The target is a bacterial DUF4160 domain-containing protein, or possibly one domain of it: MSPTVFRERGYRFFFFSLEEDRMHVHVRSAEGEAKFWLEPEVELAKNHRFSVQQLNQIQSIVEAHSDELKTTWRKHFKRRGS

The starting binder is a nanobody, numbered sequentially along its chain: QVQLVESGGGLVQAEGSLRLSCLVSGDIFFLSSLGWYRQAPGKQREFVARITFSGRIKYADSVRGRFTISKDNSKKTLYLQMGSLQPEDTAVYYCRLGTEREYWGQGTQVTVSS

This is the structural model for those sequences.
């Protein structure tokens, strides 16, 4: 199970296995799941069952946490120095 | 398949205006990030503007205050209103749609004469 980066408003934000070079975050709740790109900007990548209103809320949360998410991503997946 | 068709390019004098359109086939339009990029001869393609599925807008510093991005959901069309055009705005302008994949139009030429 991929580690949770943080939780907010009933959403769990976490990283999935590193099969992609592009920084991203997964979000899950009882109602659905989605994927957002973090670079070059926060951008919805994939959605399953979240409404547009929920996706707006999630996008705002991801944007507010963008620096934390990128820093945590680099710590989890990026090799030091090379 | 998804198709993006740009139109509205052309030749215009400096300080003039043009409006670019990008028609997107299909419902992928609604939950996508939509944007404009441009490429001048001998240069790399560069970001111009984008609008998210929720309507959040960003511009490149070089066009802020002169260009306006918008979309019409009923027509599945992305727009770029370009004002106060200068010769350095001369480029091929490309429509981009971003989801899990990215899709590009074939481009429309904008030429600004001095």
């Amino acid at each position: 199970m991929s580690p949770t980066v943080f939780r907010e408003r009933g959403y769990r934000f976490f990283f999935f296995s590193l099969e992609e070079d592009r920084m991203h975050v997964h979000v899950r709740s009882a109602e659905g799941e989605a994927k957002f790109w973090l670079e070059p900007e926060v951008e919805l990548a994939k959605n399953h069952r979240f409404s547009v209103q929920q996706l707006n809320q999630i996008q705002s949360i991801v944007e507010a946490h963008s620096d934390e998410l990128k820093t945590t991503w680099r710590k989890h997946f990026k090799r030091r120095g090379s | 398949q998804v198709q993006l068709v740009e139109s509205g390019g052309g030749l215009v004098q400096a300080e003039g205006s043009l409006r670019l359109s990008c028609l997107v086939s299909g419902d992928i339009f609604f939950l996508s990030s939509l944007g404009w990029y441009r490429q001048a001869p001998g240069k790399q393609r560069e970001f111009v503007a984008r609008i998210t599925f929720s309507g959040r807008i960003k511009y490149a510093d070089s066009v802020r205050g002169r260009f306006t991005i918008s979309k019409d959901n009923s027509k599945k069309t992305l727009y770029l209103q370009m004002g106060s055009l200068q010769p350095e705005d001369t480029a091929v302008y490309y429509c981009r749609l971003g989801t899990e994949r990215e899709y590009w139009g074939q481009g429309t030429q904008v030429t600004v004469s001095s």

All structures and binding effects here come from computation, not measurement.

## Design 1

The starting nanobody is the reference, the best design so far. In its CDR2, Thr52 grazes target Gln59, while Ser54 lies against target Asn56 and hydrogen-bonds to it. What do the replacements p.Thr52Ile and p.Ser54Thr mean for target engagement?

Result: Engagement is predicted to be stronger, and this design becomes the reference. Ile52 brushes target Gln59 and Glu63, and Thr54 trades Asn56 for Gln59. Binder Phe30 gains contact with target Val52, and binder Phe53 with Gln59, though binder Arg56 loses a hydrogen bond to target Ser60. Closer packing along the target helix may explain the gain, but neither replacement can be credited alone.

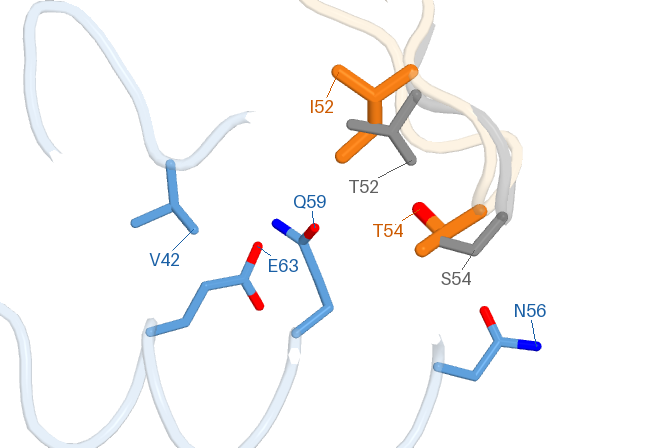
Binder p.Ser54Thr and p.Thr52Ile, with old side chains in gray, new ones in orange, and target Val42, Asn56, Gln59 and Glu63 in blue. Here and below, any dashes link polar atoms that lie close in one sampled model; only those that persist from model to model count as bonds in the text.

## Design 2

Binder Glu100, in CDR3, forms a salt bridge with target Lys35 and a backbone-to-backbone hydrogen bond with target Ala45. Would you expect p.Glu100Ile to destabilise the complex?

Result: Yes, the complex is predicted to be greatly destabilised, and no reliable binding arrangement emerges. Isoleucine keeps the backbone groups but cannot pair with lysine, so the lost charge is a likely cause.

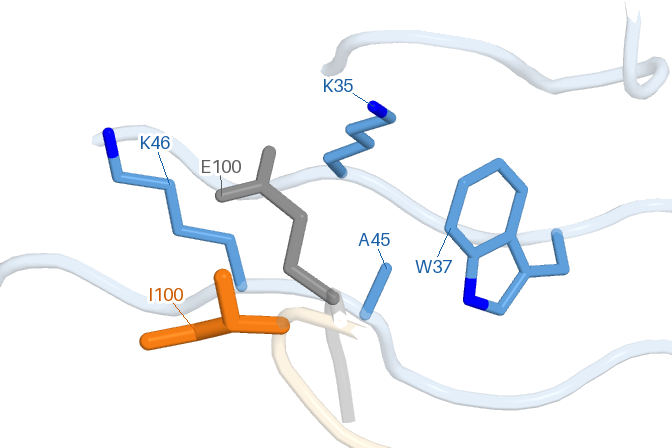
Binder p.Glu100Ile with target Lys35, Trp37, Ala45 and Lys46.

## Design 3

Binder Thr54 rests against target Gln59, and Gly98, in CDR3, skims target Glu43 and Leu44. If built, would a variant with p.Thr54His and p.Gly98Ser beat the reference at binding?

Result: Probably not; it is predicted to fall short. His54 contacts and hydrogen-bonds to target Asn56, and Ser98 hydrogen-bonds to target Arg22 and Glu43. Binder Arg50 and Arg56 also gain contacts, but binder Phe30 and Leu31 lose theirs with target Val52 and Leu55. The added polar bonds may not repay the lost hydrophobic packing.

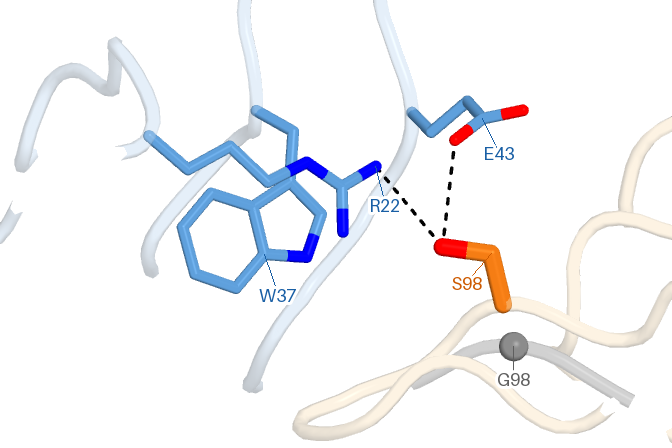
Binder p.Gly98Ser with target Arg22, Trp37 and Glu43.

## Design 4

The reference keeps Thr54 against target Gln59. Does p.Thr54Asp compromise binding?

Result: Yes, predicted binding is severely compromised, with no trustworthy placement of the binder. Aspartate removes threonine's methyl group and adds a charge, which may be costly to shield from water against this helix.

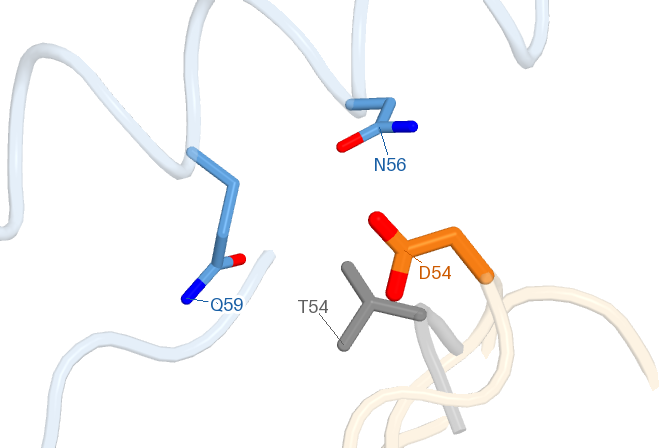
Binder p.Thr54Asp with target Asn56 and Gln59.

## Design 5

Binder Phe30, in CDR1, leans on target Val52, while Gly98 lightly touches target Glu43 and Leu44. How do p.Phe30Trp and p.Gly98Phe affect engagement?

Result: Predicted engagement is far weaker, and the modelled complex is too uncertain to show contacts. Both replacements add bulk. A ring in place of glycine could crowd the target strand, though the tryptophan may also be responsible.

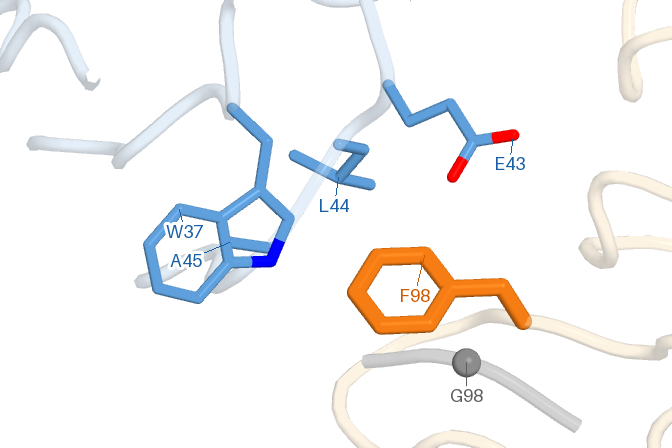
Binder p.Gly98Phe with target Trp37, Glu43, Leu44 and Ala45.

## Design 6

Binder Arg56, in CDR2, forms a salt bridge with Glu63 on the target helix. Would you expect p.Arg56Leu to destabilise the complex?

Result: Yes, a large loss of stability is predicted, and the binder finds no convincing position. Leucine is shorter and uncharged, so it probably leaves the glutamate without a partner.

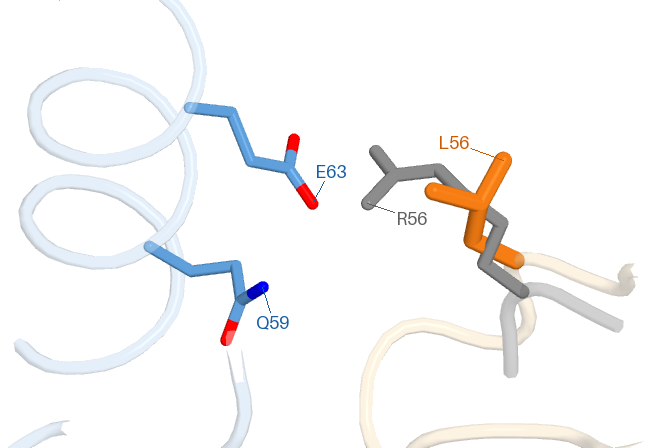
Binder p.Arg56Leu with target Gln59 and Glu63.

## Design 7

Binder Leu31, in CDR1, nestles against target Leu44 and Leu55. Binder Arg96, in CDR3, forms a salt bridge with target Glu43 but lies near the like-charged target Arg22. Would a variant with p.Leu31Met and p.Arg96Glu outdo the reference?

Result: Probably not; it is predicted to fall far short, without a dependable binding mode. Reversing the charge could suit Arg22, but it turns attraction to Glu43 into repulsion. That seems the likelier problem, although the methionine's effect is not isolated.

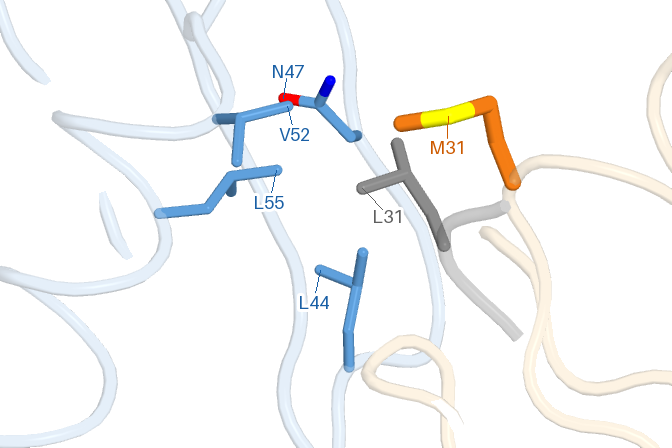
Binder p.Leu31Met with target Leu44, Asn47, Val52 and Leu55.

## Design 8

Binder Phe30 sets its ring against target Val52. Does p.Phe30Ile compromise binding?

Result: No, predicted binding is about the same, and the reference stays. Ile30 makes no lasting contact with the target, which suggests that the Val52 contact contributes little by itself.

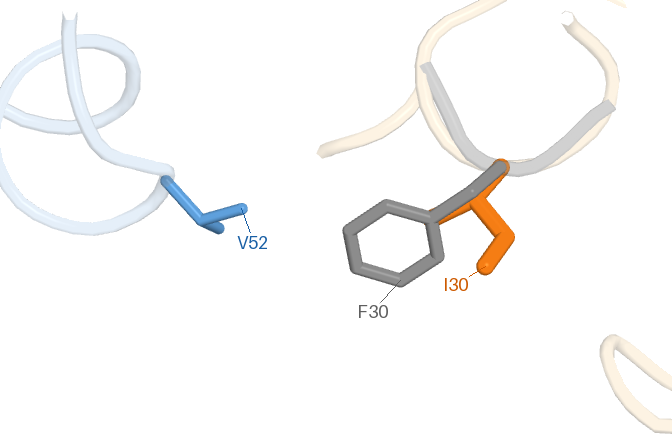
Binder p.Phe30Ile with target Val52.

## Design 9

Binder Phe53, in CDR2, sits among target Leu44, Leu55, Asn56 and Gln59. What consequence do you predict for engagement from p.Phe53Asn?

Result: Engagement is expected to be much weaker, and no credible complex is modelled. The ring spans a patch where target strand and helix meet, and a small polar amide probably cannot cover its leucines.

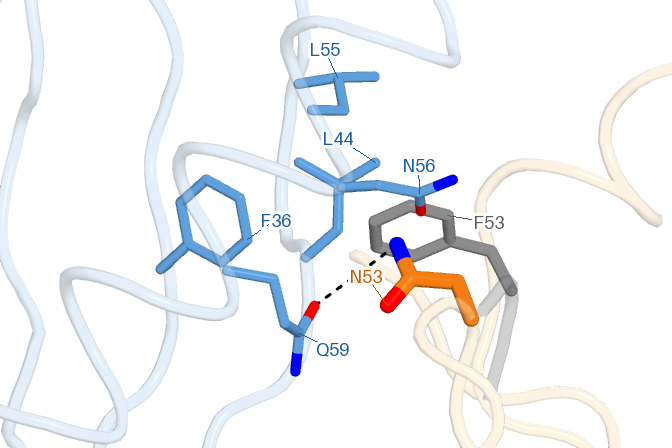
Binder p.Phe53Asn with target Phe36, Leu44, Leu55, Asn56 and Gln59.

## Design 10

Binder Phe53 covers that same patch, and binder Arg56 pairs with target Glu63. Would you expect p.Phe53Ile with p.Arg56Lys to destabilise the complex?

Result: Yes, the prediction is for severe destabilisation, with the binder's placement unresolved. Keeping hydrophobicity and charge appears insufficient. Isoleucine lacks the ring's broad face and lysine lacks arginine's forked tip, and either difference could matter.

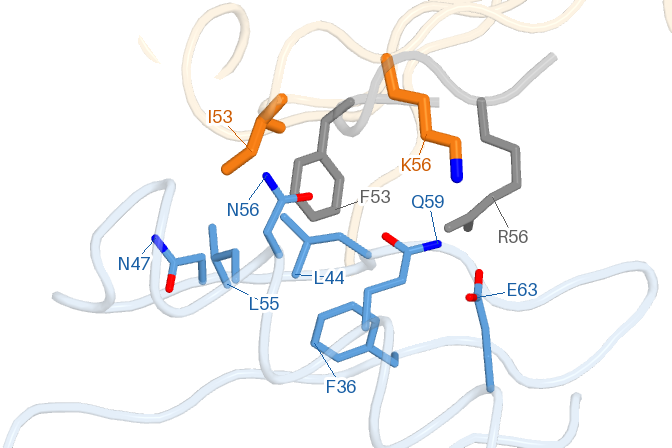
Binder p.Phe53Ile and p.Arg56Lys with target Phe36, Leu44, Asn47, Leu55, Asn56, Gln59 and Glu63.

## Design 11

Binder Thr99, in CDR3, hydrogen-bonds through its backbone to target Trp37. Assuming the p.Thr99Ser variant were built, would it beat the reference?

Result: Most likely yes; it is predicted to bind better and becomes the reference. Ser99 keeps the backbone bond, and neighbouring binder Glu100 gains a salt bridge with target Lys46. Removing a methyl group may let the loop settle more comfortably along the target strand.

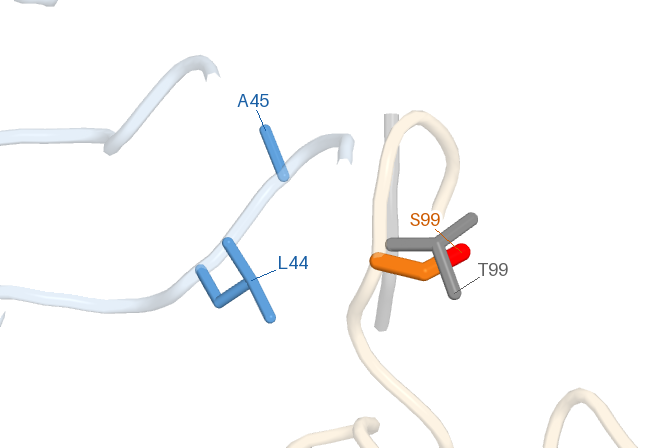
Binder p.Thr99Ser with target Leu44 and Ala45.

## Design 12

Binder Ile52 now rests on target Gln59, beside binder Phe53 in its patch of target Leu44, Leu55, Asn56 and Gln59. Do p.Ile52Pro and p.Phe53Ile compromise binding?

Result: Yes, computed binding suffers badly, and no clear docking position appears. Proline may distort CDR2, while the ring is lost again. Both designs containing Ile53 fare poorly, but neither tests it alone.

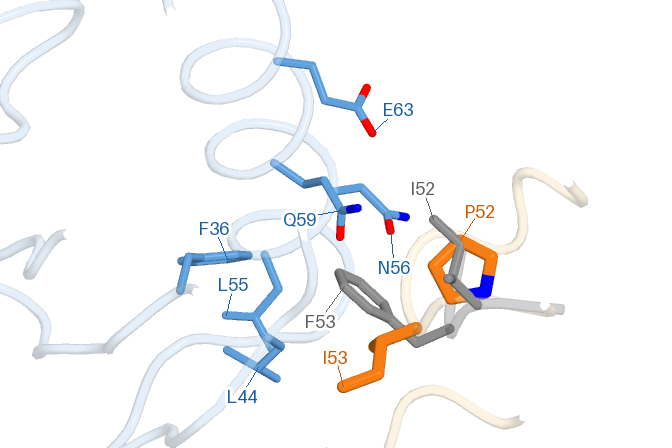
Binder p.Phe53Ile and p.Ile52Pro with target Phe36, Leu44, Leu55, Asn56, Gln59 and Glu63.

## Design 13

Binder Leu31 contacts target Leu44 and Leu55, and binder Thr54 now meets both target Asn56 and Gln59. What happens to engagement with p.Leu31Tyr and p.Thr54Asp?

Result: Far weaker engagement is predicted, with no reliable picture of the interface. Asp54 has a similar effect alone in Design 4, so it could account for this result, which says little about tyrosine.

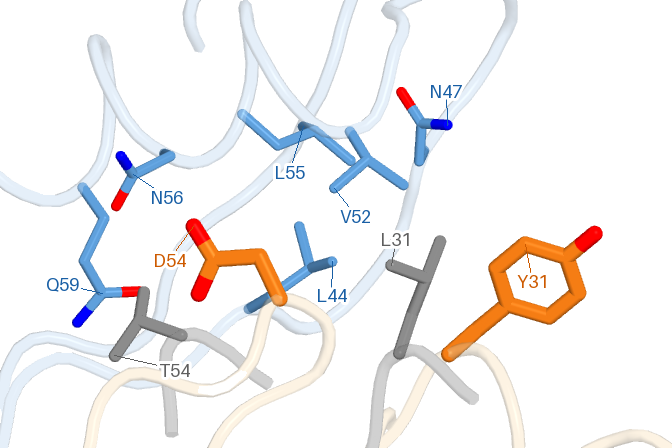
Binder p.Leu31Tyr and p.Thr54Asp with target Leu44, Asn47, Val52, Leu55, Asn56 and Gln59.

## Design 14

Binder Ser33, in CDR1, lies against target Glu43, while Glu102, in CDR3, has no persistent target contact. Would you expect p.Ser33Thr and p.Glu102Asp to destabilise the complex?

Result: No, the complex is predicted to be stabilised, and this design becomes the reference. Thr33 keeps the Glu43 contact, and Asp102 sits near that same negative charge. Binder Thr54 loses its packing with target Gln59, as does binder Lys58 with target Glu41. These contacts do not explain the gain, and either replacement may be behind it.

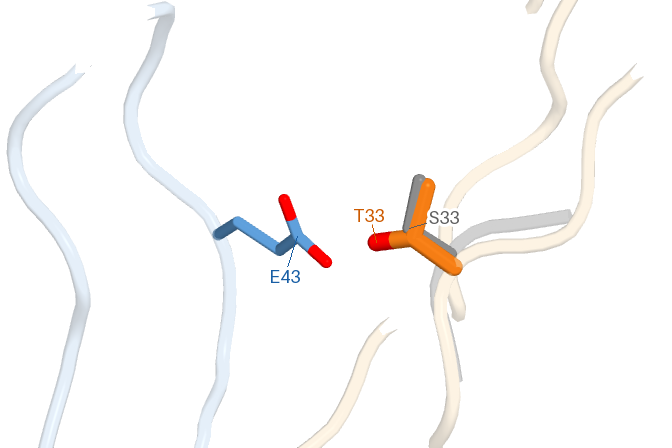
Binder p.Ser33Thr with target Glu43.

## Design 15

Binder Leu31 still fits against target Leu44 and Leu55. If built, would the p.Leu31Phe variant bind better than the reference?

Result: Probably not; its predicted binding is weaker. Phe31 keeps both contacts and also reaches target Val52. The added contact does not explain the decline, though a rigid ring may fit this spot less well than leucine.

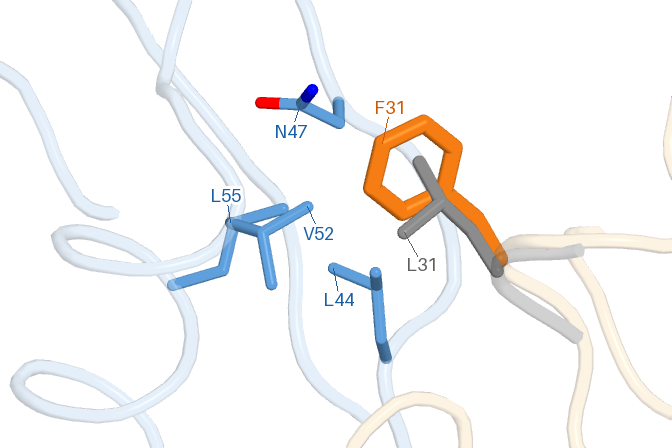
Binder p.Leu31Phe with target Leu44, Asn47, Val52 and Leu55.

## Design 16

Binder Arg96 pairs with target Glu43 near target Arg22, and the backbone of binder Ser99 bonds to target Trp37. Do p.Arg96His and p.Ser99Val compromise binding?

Result: Yes, predicted binding drops sharply, and the binder's position is left uncertain. Histidine is shorter and mostly neutral, so it probably loses the salt bridge. Valine brings back the branching of the earlier threonine without its hydroxyl, and may contribute too.

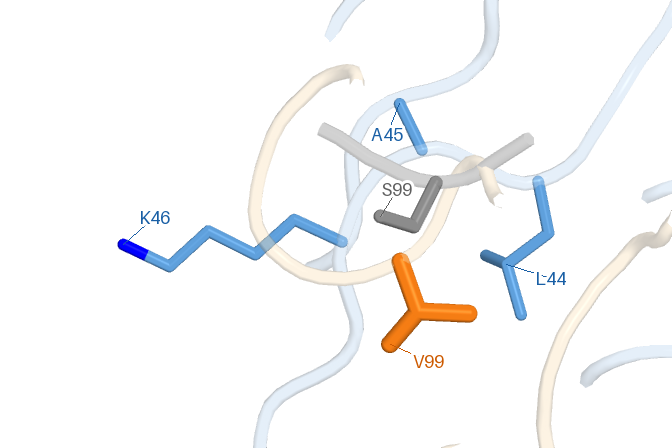
Binder p.Ser99Val with target Leu44, Ala45 and Lys46.

## Design 17

In the current reference, Ile52 only grazes target Gln59, and Gly98 skims target Glu43 and Leu44. What do you predict for engagement with p.Ile52Leu and p.Gly98Ala?

Result: Engagement is predicted to weaken. Leu52 brushes target Val42, Gln59 and Glu63, Ala98 keeps glycine's faint contacts, and binder Thr54 regains target Gln59. Nothing here clearly explains the loss. The loop may need glycine's flexibility, but position 98 is never changed alone.

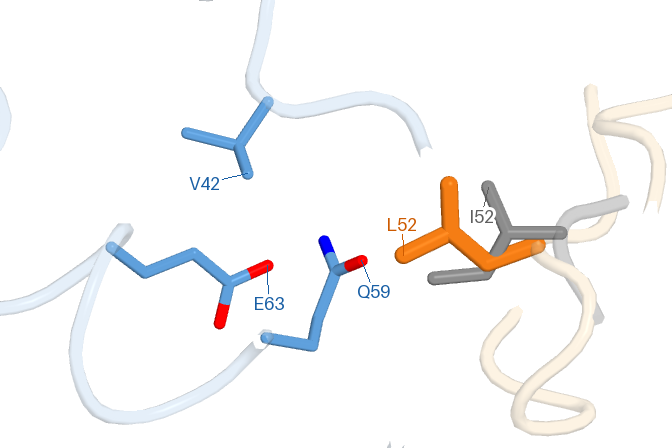
Binder p.Ile52Leu with target Val42, Gln59 and Glu63.

## Design 18

Binder Leu31 makes hydrophobic contact with target Leu44 and Leu55. Would you expect p.Leu31Arg to destabilise the complex?

Result: Yes, the modelled complex is much less stable. Arg31 only just reaches Leu44, and binder Phe53 loses target Asn56 and Gln59, although binder Thr33 gains a hydrogen bond to target Glu43. A long, charged side chain probably suits the leucine patch poorly and unsettles the nearby ring.

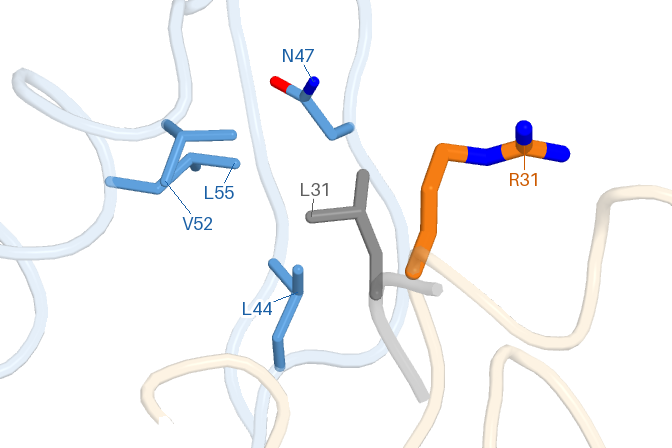
Binder p.Leu31Arg with target Leu44, Asn47, Val52 and Leu55.

## What the target wants

The best design overall is Design 14, which carries p.Ser33Thr, p.Thr52Ile, p.Ser54Thr, p.Thr99Ser and p.Glu102Asp. It is predicted to bind far better than the starting nanobody, with moderate confidence in the modelled interface.

Its sequence is: QVQLVESGGGLVQAEGSLRLSCLVSGDIFFLSTLGWYRQAPGKQREFVARIIFTGRIKYADSVRGRFTISKDNSKKTLYLQMGSLQPEDTAVYYCRLGSERDYWGQGTQVTVSS

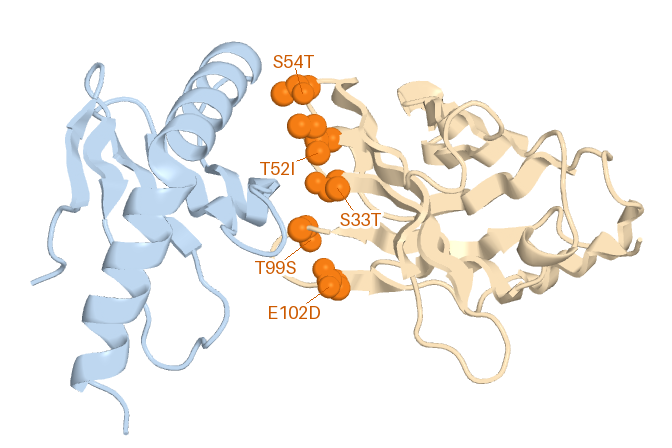
The whole final complex, with the target in pale blue, the binder in pale orange and the side chains that differ from the start as orange spheres.

The predictions favour a well-fitted hydrophobic centre, with binder Leu31 and Phe53 covering target Leu44 and Leu55. Around it, they favour complementary charges: binder Arg56 for target Glu63, and binder Glu100 for the nearby target lysines, finally Lys46. Binder Arg96 and Arg50 also pair with target Glu43 and Glu41, though Arg96 is only changed alongside other residues and Arg50 is untested.

CDR3 holds target Trp37 and Ala45 through backbone hydrogen bonds, and does best with small serine at binder position 99 and, less certainly, glycine at 98. Binder position 54 appears to suit a small, neutral side chain, while position 30 tolerates isoleucine.

The predictions argue against charge at binder positions 31 and 54, a bulkier ring at 31, losing the ring at 53, and hydrophobic replacements at 56 or 100. Extra contacts alone do not ensure better predicted binding.